An Antibody Fv Against Lumazine Synthase, One Mutant at a Time

The target is 6,7-dimethyl-8-ribityllumazine synthase from Akkermansiaceae, and the binder is an antibody Fv, with each chain numbered sequentially.

Target sequence: MSSARITIVASRYNEQYTDALIENCIQELDIIMPGTRIEIVRVPGAYEVPVAVKRSIVLADKQPRVVIALGVIIKGSTDHADLIGASVTHSLQQIALDTLVPVIHEVILVNDEKQAFARCIGSALNRGREAARAATAMLELIEQPK

Starting binder, heavy and light chains: VH: QVQLVQSGAEVKKPGSSVKVSCKASGYDVLLAFIHWVRQAPGQGLEWIGYIDALAGVTEYNQKFKDKATITADESTNTAYMELSSLRSEDTAVYYCARQVLQALYWGQGTLVTVSS VL: DIQMTQSPSTLSASVGDRVTITCSASSSVYSVHWYQQKPGKAPKLLIYTTDKLESGVPARFSGSGSGTEFTLTISSLQPDDFATYYCHQSRNGRSTFGQGTKVEVK

Predicted complex (target, then binder):
Amino acid sequence: MSSARITIVASRYNEQYTDALIENCIQELDIIMPGTRIEIVRVPGAYEVPVAVKRSIVLADKQPRVVIALGVIIKGSTDHADLIGASVTHSLQQIALDTLVPVIHEVILVNDEKQAFARCIGSALNRGREAARAATAMLELIEQPK
Amino acid sequence: QVQLVQSGAEVKKPGSSVKVSCKASGYDVLLAFIHWVRQAPGQGLEWIGYIDALAGVTEYNQKFKDKATITADESTNTAYMELSSLRSEDTAVYYCARQVLQALYWGQGTLVTVSS
Amino acid sequence: DIQMTQSPSTLSASVGDRVTITCSASSSVYSVHWYQQKPGKAPKLLIYTTDKLESGVPARFSGSGSGTEFTLTISSLQPDDFATYYCHQSRNGRSTFGQGTKVEVK
């Protein structure tokens, strides 16, 4: 079994949900790829995630094979959440294209705490587990010659 | 204030069933996993299972899969555990617990005594 | 399922002692949680996610570890600390508990 290096970059804001995303992601990675080396980087909020992802790729002593970006944005009554979500999504895709390191984007935007629970904590629609599965699929892809 | 309050102690005969309730207050039973754990006299803690009420999903310790049934009722904000085919070995304190970040916050416990 | 083994099973100590309880998992776990239980009472959360102190728990309690080996430490034992302690893991949503460590008066 390969000892792959995965970096998780996760925001702190909405910590009860973001901590659960991390735990579910790690637990699923352990099921799919036991023994995977995981490094975790925490940042204040979703807006800070892209710079930490880029630093984790560009400035690391040993480059991660995949980065998983995790965060939770709960919409309020303003467009602020949508603007942050769009900025993060664009930046994360650009980092992946620039570095050729896959970046799994699960900085999620939800409308309320029921959606946050279902996506971060619940058993049926868990985005942390989906992030692990996507990371594994990308590892398999990039480990293949050609 | 966030609490789990369980139903009172039960004395049952072998072969019967019991349904223990666990009423949540201060939060919505749909927004937490509710676990059930037993503790036989003088013994340690033994996990029975949990319910994810929002998704309608249950998970059980294999030992209790044919013994325990865990349900929840949104309208009363209450979780339940039913034990069937009771035997003297089922005498224990039964706890419900609310999960937060995989850790547990416990109700006060319900003593179920099974005697002939 | 992952078996959790605590050591020691019983520990005799005096007020002021440093107390260390270990918990060994049969295979790697993400984290463990620690509970205190007094006779006739429900377990009470002390430490969650290996090393995070629950609100209202005195700072003399601390946790550490990773992989398969985890430790609960009481830096200076107080009279209120005589109780039974349990570790808990929940990998894959399947919880198991250590068998317990009783801390009693020397």

Every structure and every binding outcome described here was computed from modeled complexes of the two partners; none was measured.

The first mutant carried three swaps: lysine in place of heavy-chain Asp52, isoleucine in place of heavy-chain Ala55, and asparagine in place of light-chain Ser90. In the starting design, Asp52 hydrogen-bonded with the target's Ser123, including its backbone. Ala55 made slight contact with target Ser123 and Ala124, and Ser90 with target Gln27. The mutant was disfavored by the calculation, so the starting design remained the incumbent. The binder had shifted: Lys52 now formed a salt bridge with target Glu113, Ile55 lay against Glu113, Lys114 and Phe117, and Asn90 touched nothing lasting. Losing the Ser123 hydrogen bonds may have cost more than the new contacts returned.

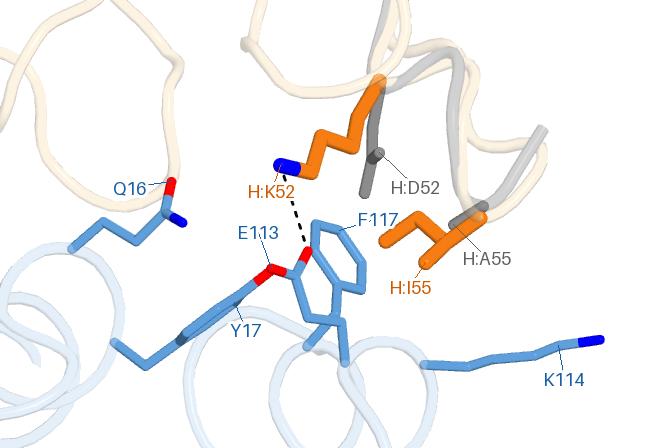
Lysine in place of heavy-chain Asp52 and isoleucine in place of heavy-chain Ala55, with the old binder laid onto the new pose; old side chains are gray, new ones orange, and target residues, including Glu113, Lys114 and Phe117, blue. Only one of the repeated predictions is pictured each time, with dashes for its possible hydrogen bonds; only those that persist from model to model count as bonds in the text.

Next came tryptophan in place of heavy-chain Ala32, together with isoleucine in place of light-chain Thr49. Ala32 had only grazed the target's Phe117, and Thr49 the target's Glu23. The calculation strongly disfavored this mutant, and the incumbent stood. The model could not place the binder dependably, so there were no new contacts to read. Tryptophan is far larger than alanine and may not have fitted, though the two swaps were never separated.

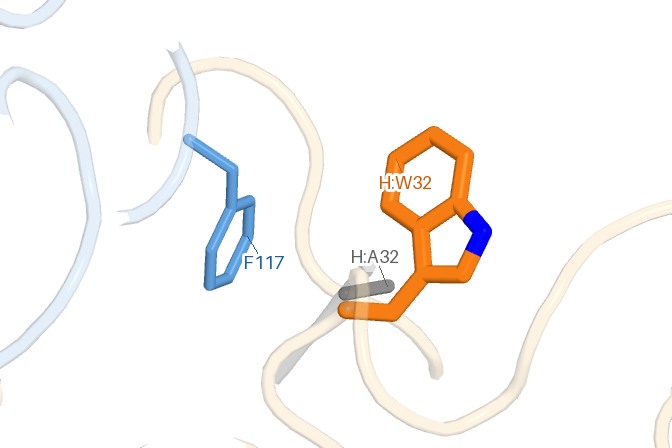
Tryptophan in place of heavy-chain Ala32, shown with target Phe117.

The third mutant put lysine in place of both light-chain Arg91 and light-chain Asn92. Arg91 had formed a salt bridge with target Asp30, while Asn92 rested against target Ile31. The calculation neither favored nor disfavored the pair, and the incumbent was kept. Lys91 now made only slight contact with Asp30, Lys92 stayed against Ile31, and light-chain Tyr30 let go of target Glu23. Lysine keeps arginine's positive charge near an acidic residue, which may be why so little changed.

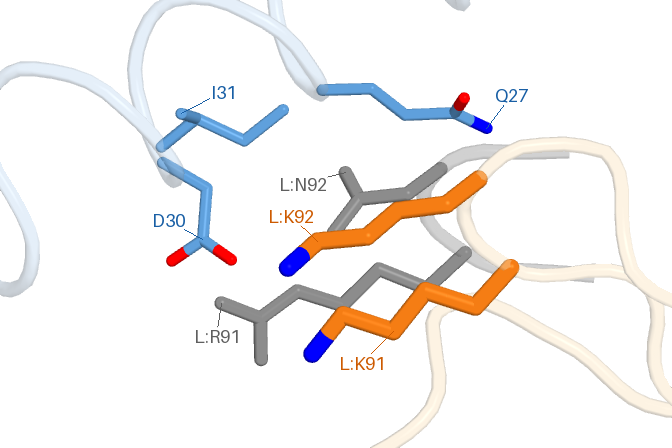
Lysine in place of light-chain Arg91 and of light-chain Asn92, shown with target Gln27, Asp30 and Ile31.

Then heavy-chain Asp52 was revisited, with tyrosine in its place, alongside histidine in place of light-chain Tyr30. Asp52 still held its hydrogen bonds to target Ser123, and Tyr30 lay against target Glu23 and Ile26. This mutant was disfavored by a wide margin, leaving the incumbent unchanged. Again no trustworthy placement emerged. Tyrosine is bulkier than aspartate and lacks its charge, so it may be a poor stand-in beside Ser123, but the histidine could share the blame.

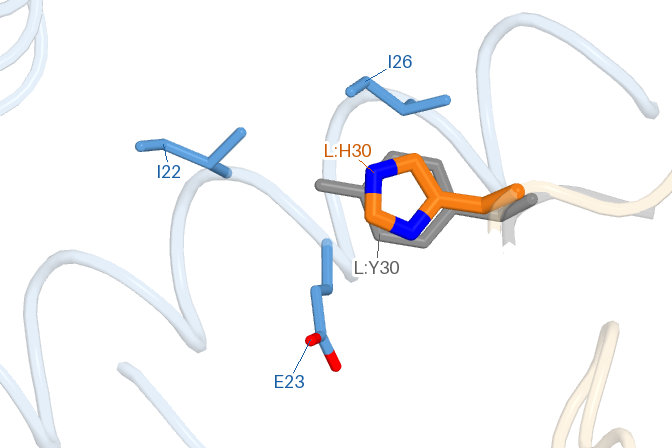
Histidine in place of light-chain Tyr30, laid onto the earlier design's pose, with target Ile22, Glu23 and Ile26.

Three heavy-chain swaps followed: leucine in place of Asp28, glutamate in place of Phe33, and proline in place of Leu101. Asp28 had brushed target Lys114. Phe33 was packed against target Phe117, Ile121 and Gly122, and Leu101 against target Asp19 and Ala20. Strongly disfavored, said the calculation, and the incumbent survived once more. The model offered no reliable arrangement. A charged glutamate is an unlikely partner for Phe117 and Ile121, which is a plausible reason, though not one this combination can prove.

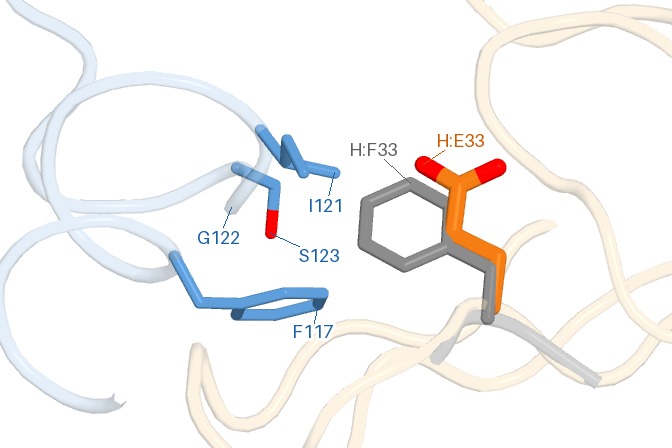
Glutamate in place of heavy-chain Phe33, laid onto the earlier design's pose, with target Phe117, Ile121, Gly122 and Ser123.

The next mutant had phenylalanine in place of heavy-chain Gln102, glutamine in place of light-chain Tyr30, and tyrosine in place of light-chain Thr49. Gln102 had touched target Glu23 and Gln27 only lightly, Tyr30 sat against Glu23 and Ile26, and Thr49 skimmed Glu23. This one was favored by the calculation and became the new incumbent. Phe102 now lay firmly against Glu23 and Gln27. Gln30 kept Ile26 but not Glu23, Tyr49 still made slight contact with Glu23, and heavy-chain Phe33 gained target Ser123. The larger aromatic surface at heavy-chain position 102 is the likeliest contributor, though the swaps came as a set.

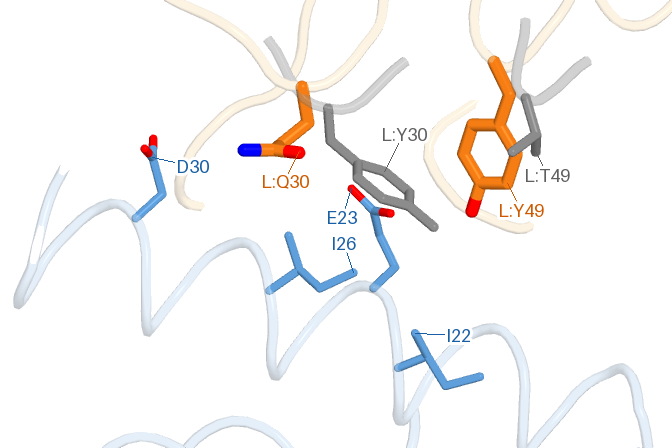
Glutamine in place of light-chain Tyr30 and tyrosine in place of light-chain Thr49, with target Ile22, Glu23, Ile26 and Asp30.

From that incumbent, four swaps were made: methionine in place of heavy-chain Leu30, phenylalanine in place of heavy-chain Leu31, and asparagine in place of both light-chain Ser90 and light-chain Arg91. Leu30 had lightly touched target Lys114 and Phe117, and Leu31 packed against both. Ser90 grazed target Gln27, and Arg91 held its salt bridge with Asp30. The mutant was heavily disfavored and was set aside. Met30 kept slight contact with Phe117, while Phe31 kept Lys114 but lost Phe117. Asn90 gained a backbone hydrogen bond to Gln27, and light-chain Asn92 reached target Arg129. Asn91 made only slight contacts, with Gln27, Ile31 and Arg129. Elsewhere, heavy-chain Glu74 lost a salt bridge with Lys114, and heavy-chain Leu101 lost Asp19. Neutral asparagine cannot replace arginine's charge opposite Asp30, which may be part of the cost.

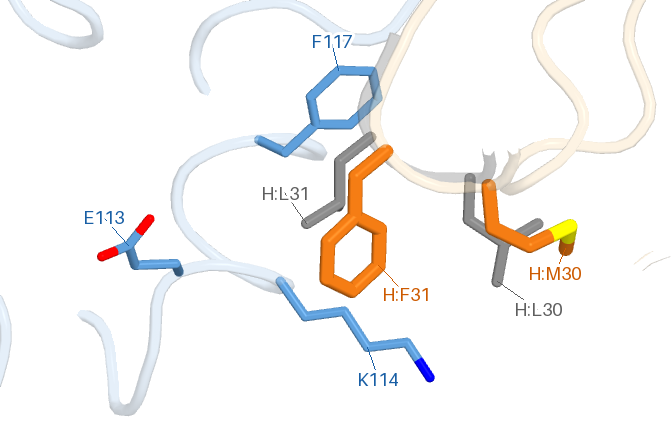
Phenylalanine in place of heavy-chain Leu31 and methionine in place of heavy-chain Leu30, with target Glu113, Lys114 and Phe117.

Another foursome put asparagine in place of heavy-chain Ala55, arginine in place of light-chain Ser28, and leucine in place of both light-chain Arg91 and light-chain Asn92. Ala55 had slight contact with target Ser123 and Ala124, and Ser28 had none that lasted. Arg91 paired with Asp30, and Asn92 sat on Ile31. The calculation was indifferent, so the incumbent stayed. Asn55 packed against Ala124, and Arg28 still found no partner. Leu91 lay against Gln27 and Ile31, and Leu92 against those two and Arg129, with a backbone hydrogen bond to Gln27. Light-chain Ser90 gained a similar bond, while heavy-chain Leu54 lost target Ala118. Perhaps the added hydrophobic contact offset the missing salt bridge.

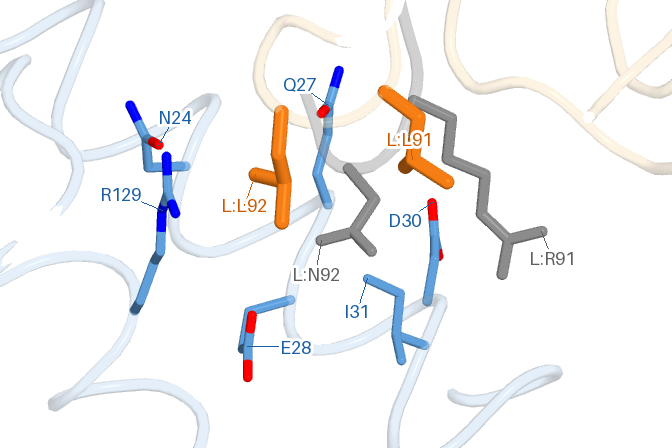
Leucine in place of light-chain Asn92 and of light-chain Arg91, with target Asn24, Gln27, Glu28, Asp30, Ile31 and Arg129.

Now glutamine took the place of heavy-chain Leu31, serine of heavy-chain Asp52, methionine of heavy-chain Leu54, and threonine of light-chain Arg91. Leu31 had covered target Lys114 and Phe117, and Leu54 those two plus Ala118. Asp52 was bonded to Ser123, and Arg91 to Asp30. The verdict was strongly disfavored, with no change of incumbent. No dependable pose came back. Two charged side chains had become neutral, which may have weakened the predicted interface, but four simultaneous swaps cannot be untangled.

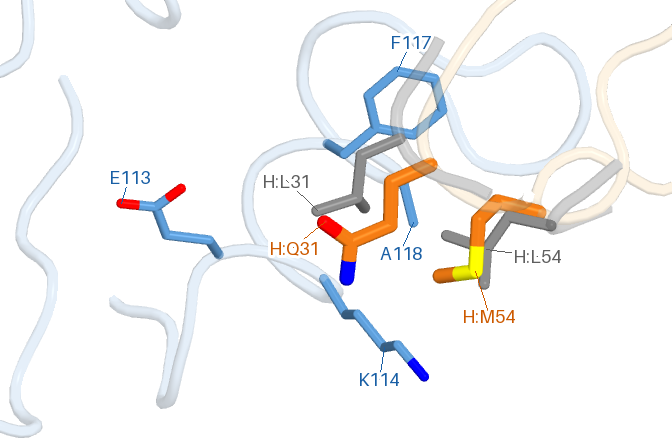
Methionine in place of heavy-chain Leu54 and glutamine in place of heavy-chain Leu31, laid onto the earlier design's pose, with target Glu113, Lys114, Phe117 and Ala118.

The following mutant had tyrosine in place of heavy-chain Phe33, methionine in place of heavy-chain Phe102, and phenylalanine in place of light-chain Gly93. Phe33 had packed against target Phe117, Gly122 and Ser123, and Phe102 against Glu23 and Gln27, while Gly93 had no lasting contact. The calculation disfavored the trio, and the incumbent held. Yet Tyr33 had gained hydrogen bonds to the backbone of Ile121 and Ser123 and to Arg129, and it packed against Ile121 and Gly122. Phe93 found Gln27 and Arg129, and light-chain Arg91 packed against Asp30. Against that, Met102 kept only Glu23, and heavy-chain Glu74 lost its salt bridge with Lys114. The contacts do not clearly explain the result.

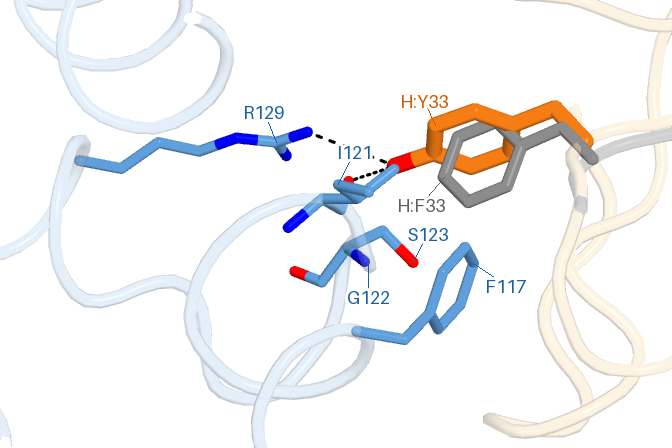
Tyrosine in place of heavy-chain Phe33, with target Phe117, Ile121, Gly122, Ser123 and Arg129.

Four heavy-chain swaps came next: arginine in place of Leu31, threonine in place of Val57, glycine in place of Leu101, and valine in place of Phe102. Leu31 had packed against target Lys114 and Phe117, Val57 grazed Ser123, Leu101 sat on Asp19 and Ala20, and Phe102 on Glu23 and Gln27. The mutant was disfavored by a large margin, and the incumbent remained. The model settled on no reliable placement. Glycine and valine both remove bulk from neighboring contact positions, a likely but unisolated handicap.

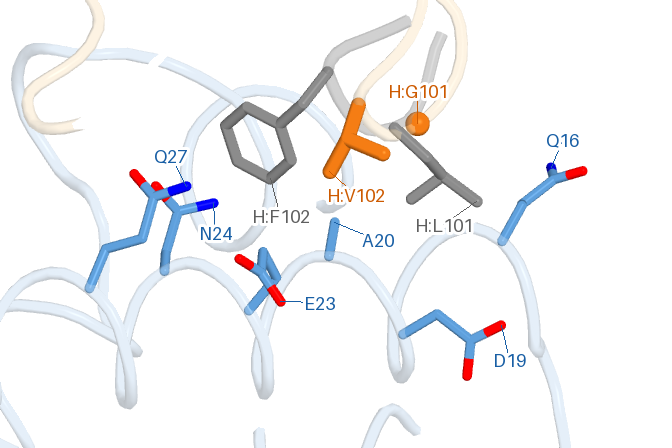
Valine in place of heavy-chain Phe102 and glycine in place of heavy-chain Leu101, laid onto the earlier design's pose, with target Gln16, Asp19, Ala20, Glu23, Asn24 and Gln27.

Two light-chain swaps followed: tyrosine in place of Gln30, restoring the starting residue, and phenylalanine in place of Asn92. Both old residues had a single packing partner, Gln30 on target Ile26 and Asn92 on target Ile31. The calculation favored this mutant, which became the incumbent. Tyr30 stayed on Ile26. Phe92 spread across Asn24, Gln27, Glu28, Ile31 and Arg129, with a backbone hydrogen bond to Gln27, and light-chain Ser90 gained one too. The big aromatic side chain probably helped by covering more of the target.

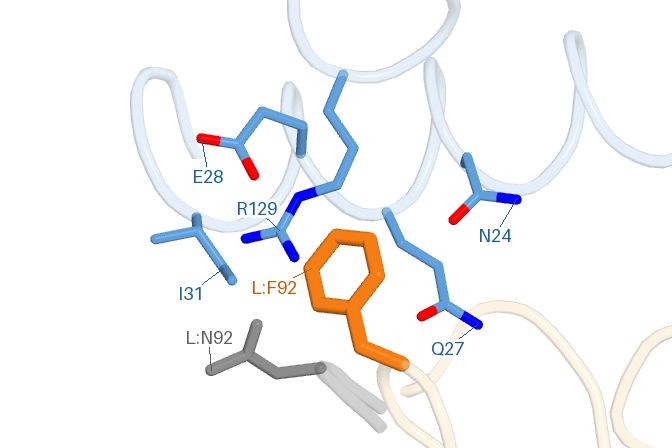
Phenylalanine in place of light-chain Asn92, with target Asn24, Gln27, Glu28, Ile31 and Arg129.

Then isoleucine replaced heavy-chain Leu31, and serine replaced light-chain Arg91. Leu31 had packed against target Lys114 and Phe117, and Arg91, in this incumbent, against Ile31. The pair was disfavored, so the incumbent kept its place. Ile31 held the same two contacts as leucine, whereas Ser91 only skimmed Gln27. That hints at the small, uncharged serine as the weaker swap, without proving it.

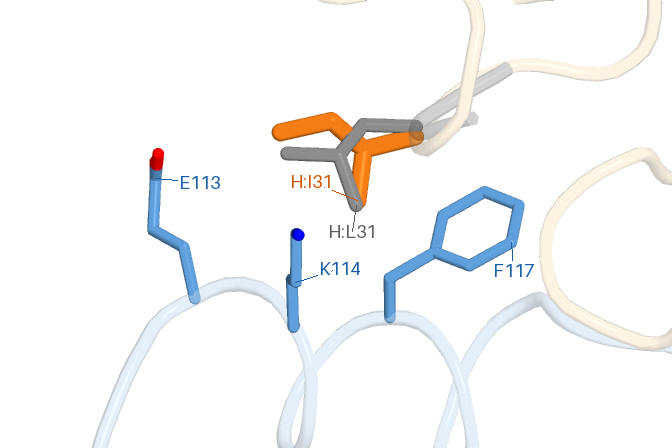
Isoleucine in place of heavy-chain Leu31, with target Glu113, Lys114 and Phe117.

The next mutant combined isoleucine in place of heavy-chain Val29, isoleucine in place of heavy-chain Phe33, arginine in place of light-chain Ser31, and threonine in place of light-chain Tyr49. Val29 and Ser31 had no lasting contacts. Phe33 had packed against target Phe117, Ile121, Gly122 and Ser123, and Tyr49 against Glu23. Favored by the calculation, this mutant took over as the incumbent. Ile29 still touched nothing, Ile33 kept only Ile121, and Thr49 barely met Glu23. Arg31, however, packed against Glu23 and formed a salt bridge with it. Heavy-chain Leu31 gained Glu113, light-chain Tyr30 gained Asp30, and light-chain Ser90 lost its bond to Gln27. The new pairing of opposite charges is the likeliest help.

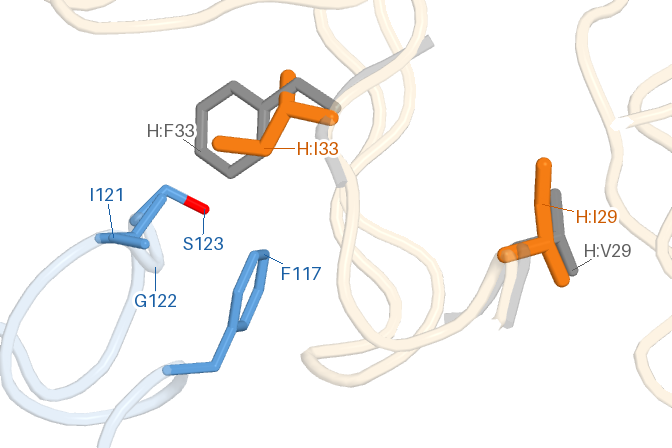
Isoleucine in place of heavy-chain Phe33 and of heavy-chain Val29, with target Phe117, Ile121, Gly122 and Ser123.

That last mutant was the best of all, and the calculation favored it over the starting design by a large margin.

Final binder, heavy and light chains: VH: QVQLVQSGAEVKKPGSSVKVSCKASGYDILLAIIHWVRQAPGQGLEWIGYIDALAGVTEYNQKFKDKATITADESTNTAYMELSSLRSEDTAVYYCARQVLFALYWGQGTLVTVSS VL: DIQMTQSPSTLSASVGDRVTITCSASSSVYRVHWYQQKPGKAPKLLIYTTDKLESGVPARFSGSGSGTEFTLTISSLQPDDFATYYCHQSRFGRSTFGQGTKVEVK

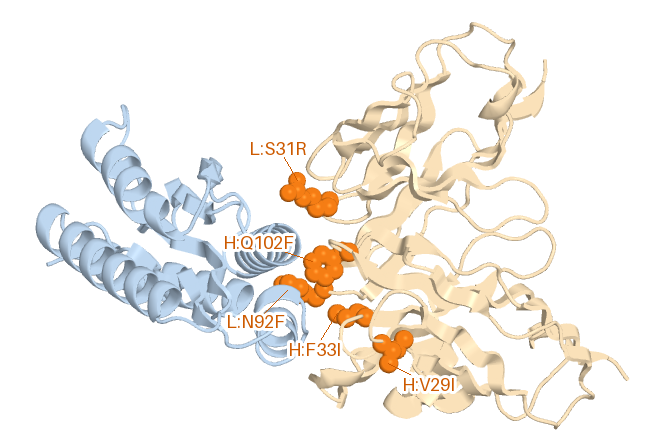
The whole final complex, with the target pale blue, the binder pale orange, and the side chains that differ from the start as orange spheres.

What, then, do the predictions favor against this target? On the heavy chain, they favor Asp52 bonded to Ser123; lysine, tyrosine and serine there all came in disfavored mutants. They favor leucine at 31, against Lys114 and Phe117, where phenylalanine, glutamine, arginine and isoleucine all came in losing sets. Position 33 accepted phenylalanine or isoleucine, while glutamate and tyrosine fared poorly in company. Leucine at 101 and phenylalanine at 102 supply bulk near Asp19, Ala20, Glu23 and Gln27; smaller replacements are best avoided.

On the light chain, phenylalanine at 92 offers broad contact around Gln27 and Ile31, and arginine at 31 can pair with Glu23. At 91, arginine suits Asp30. Lysine and leucine came in neutral mutants, but asparagine, threonine and serine only in disfavored ones. Tyrosine at 30 suits Ile26, though glutamine also appeared in a favored mutant. Most of these swaps traveled together, so each lesson is a lean, not a proof.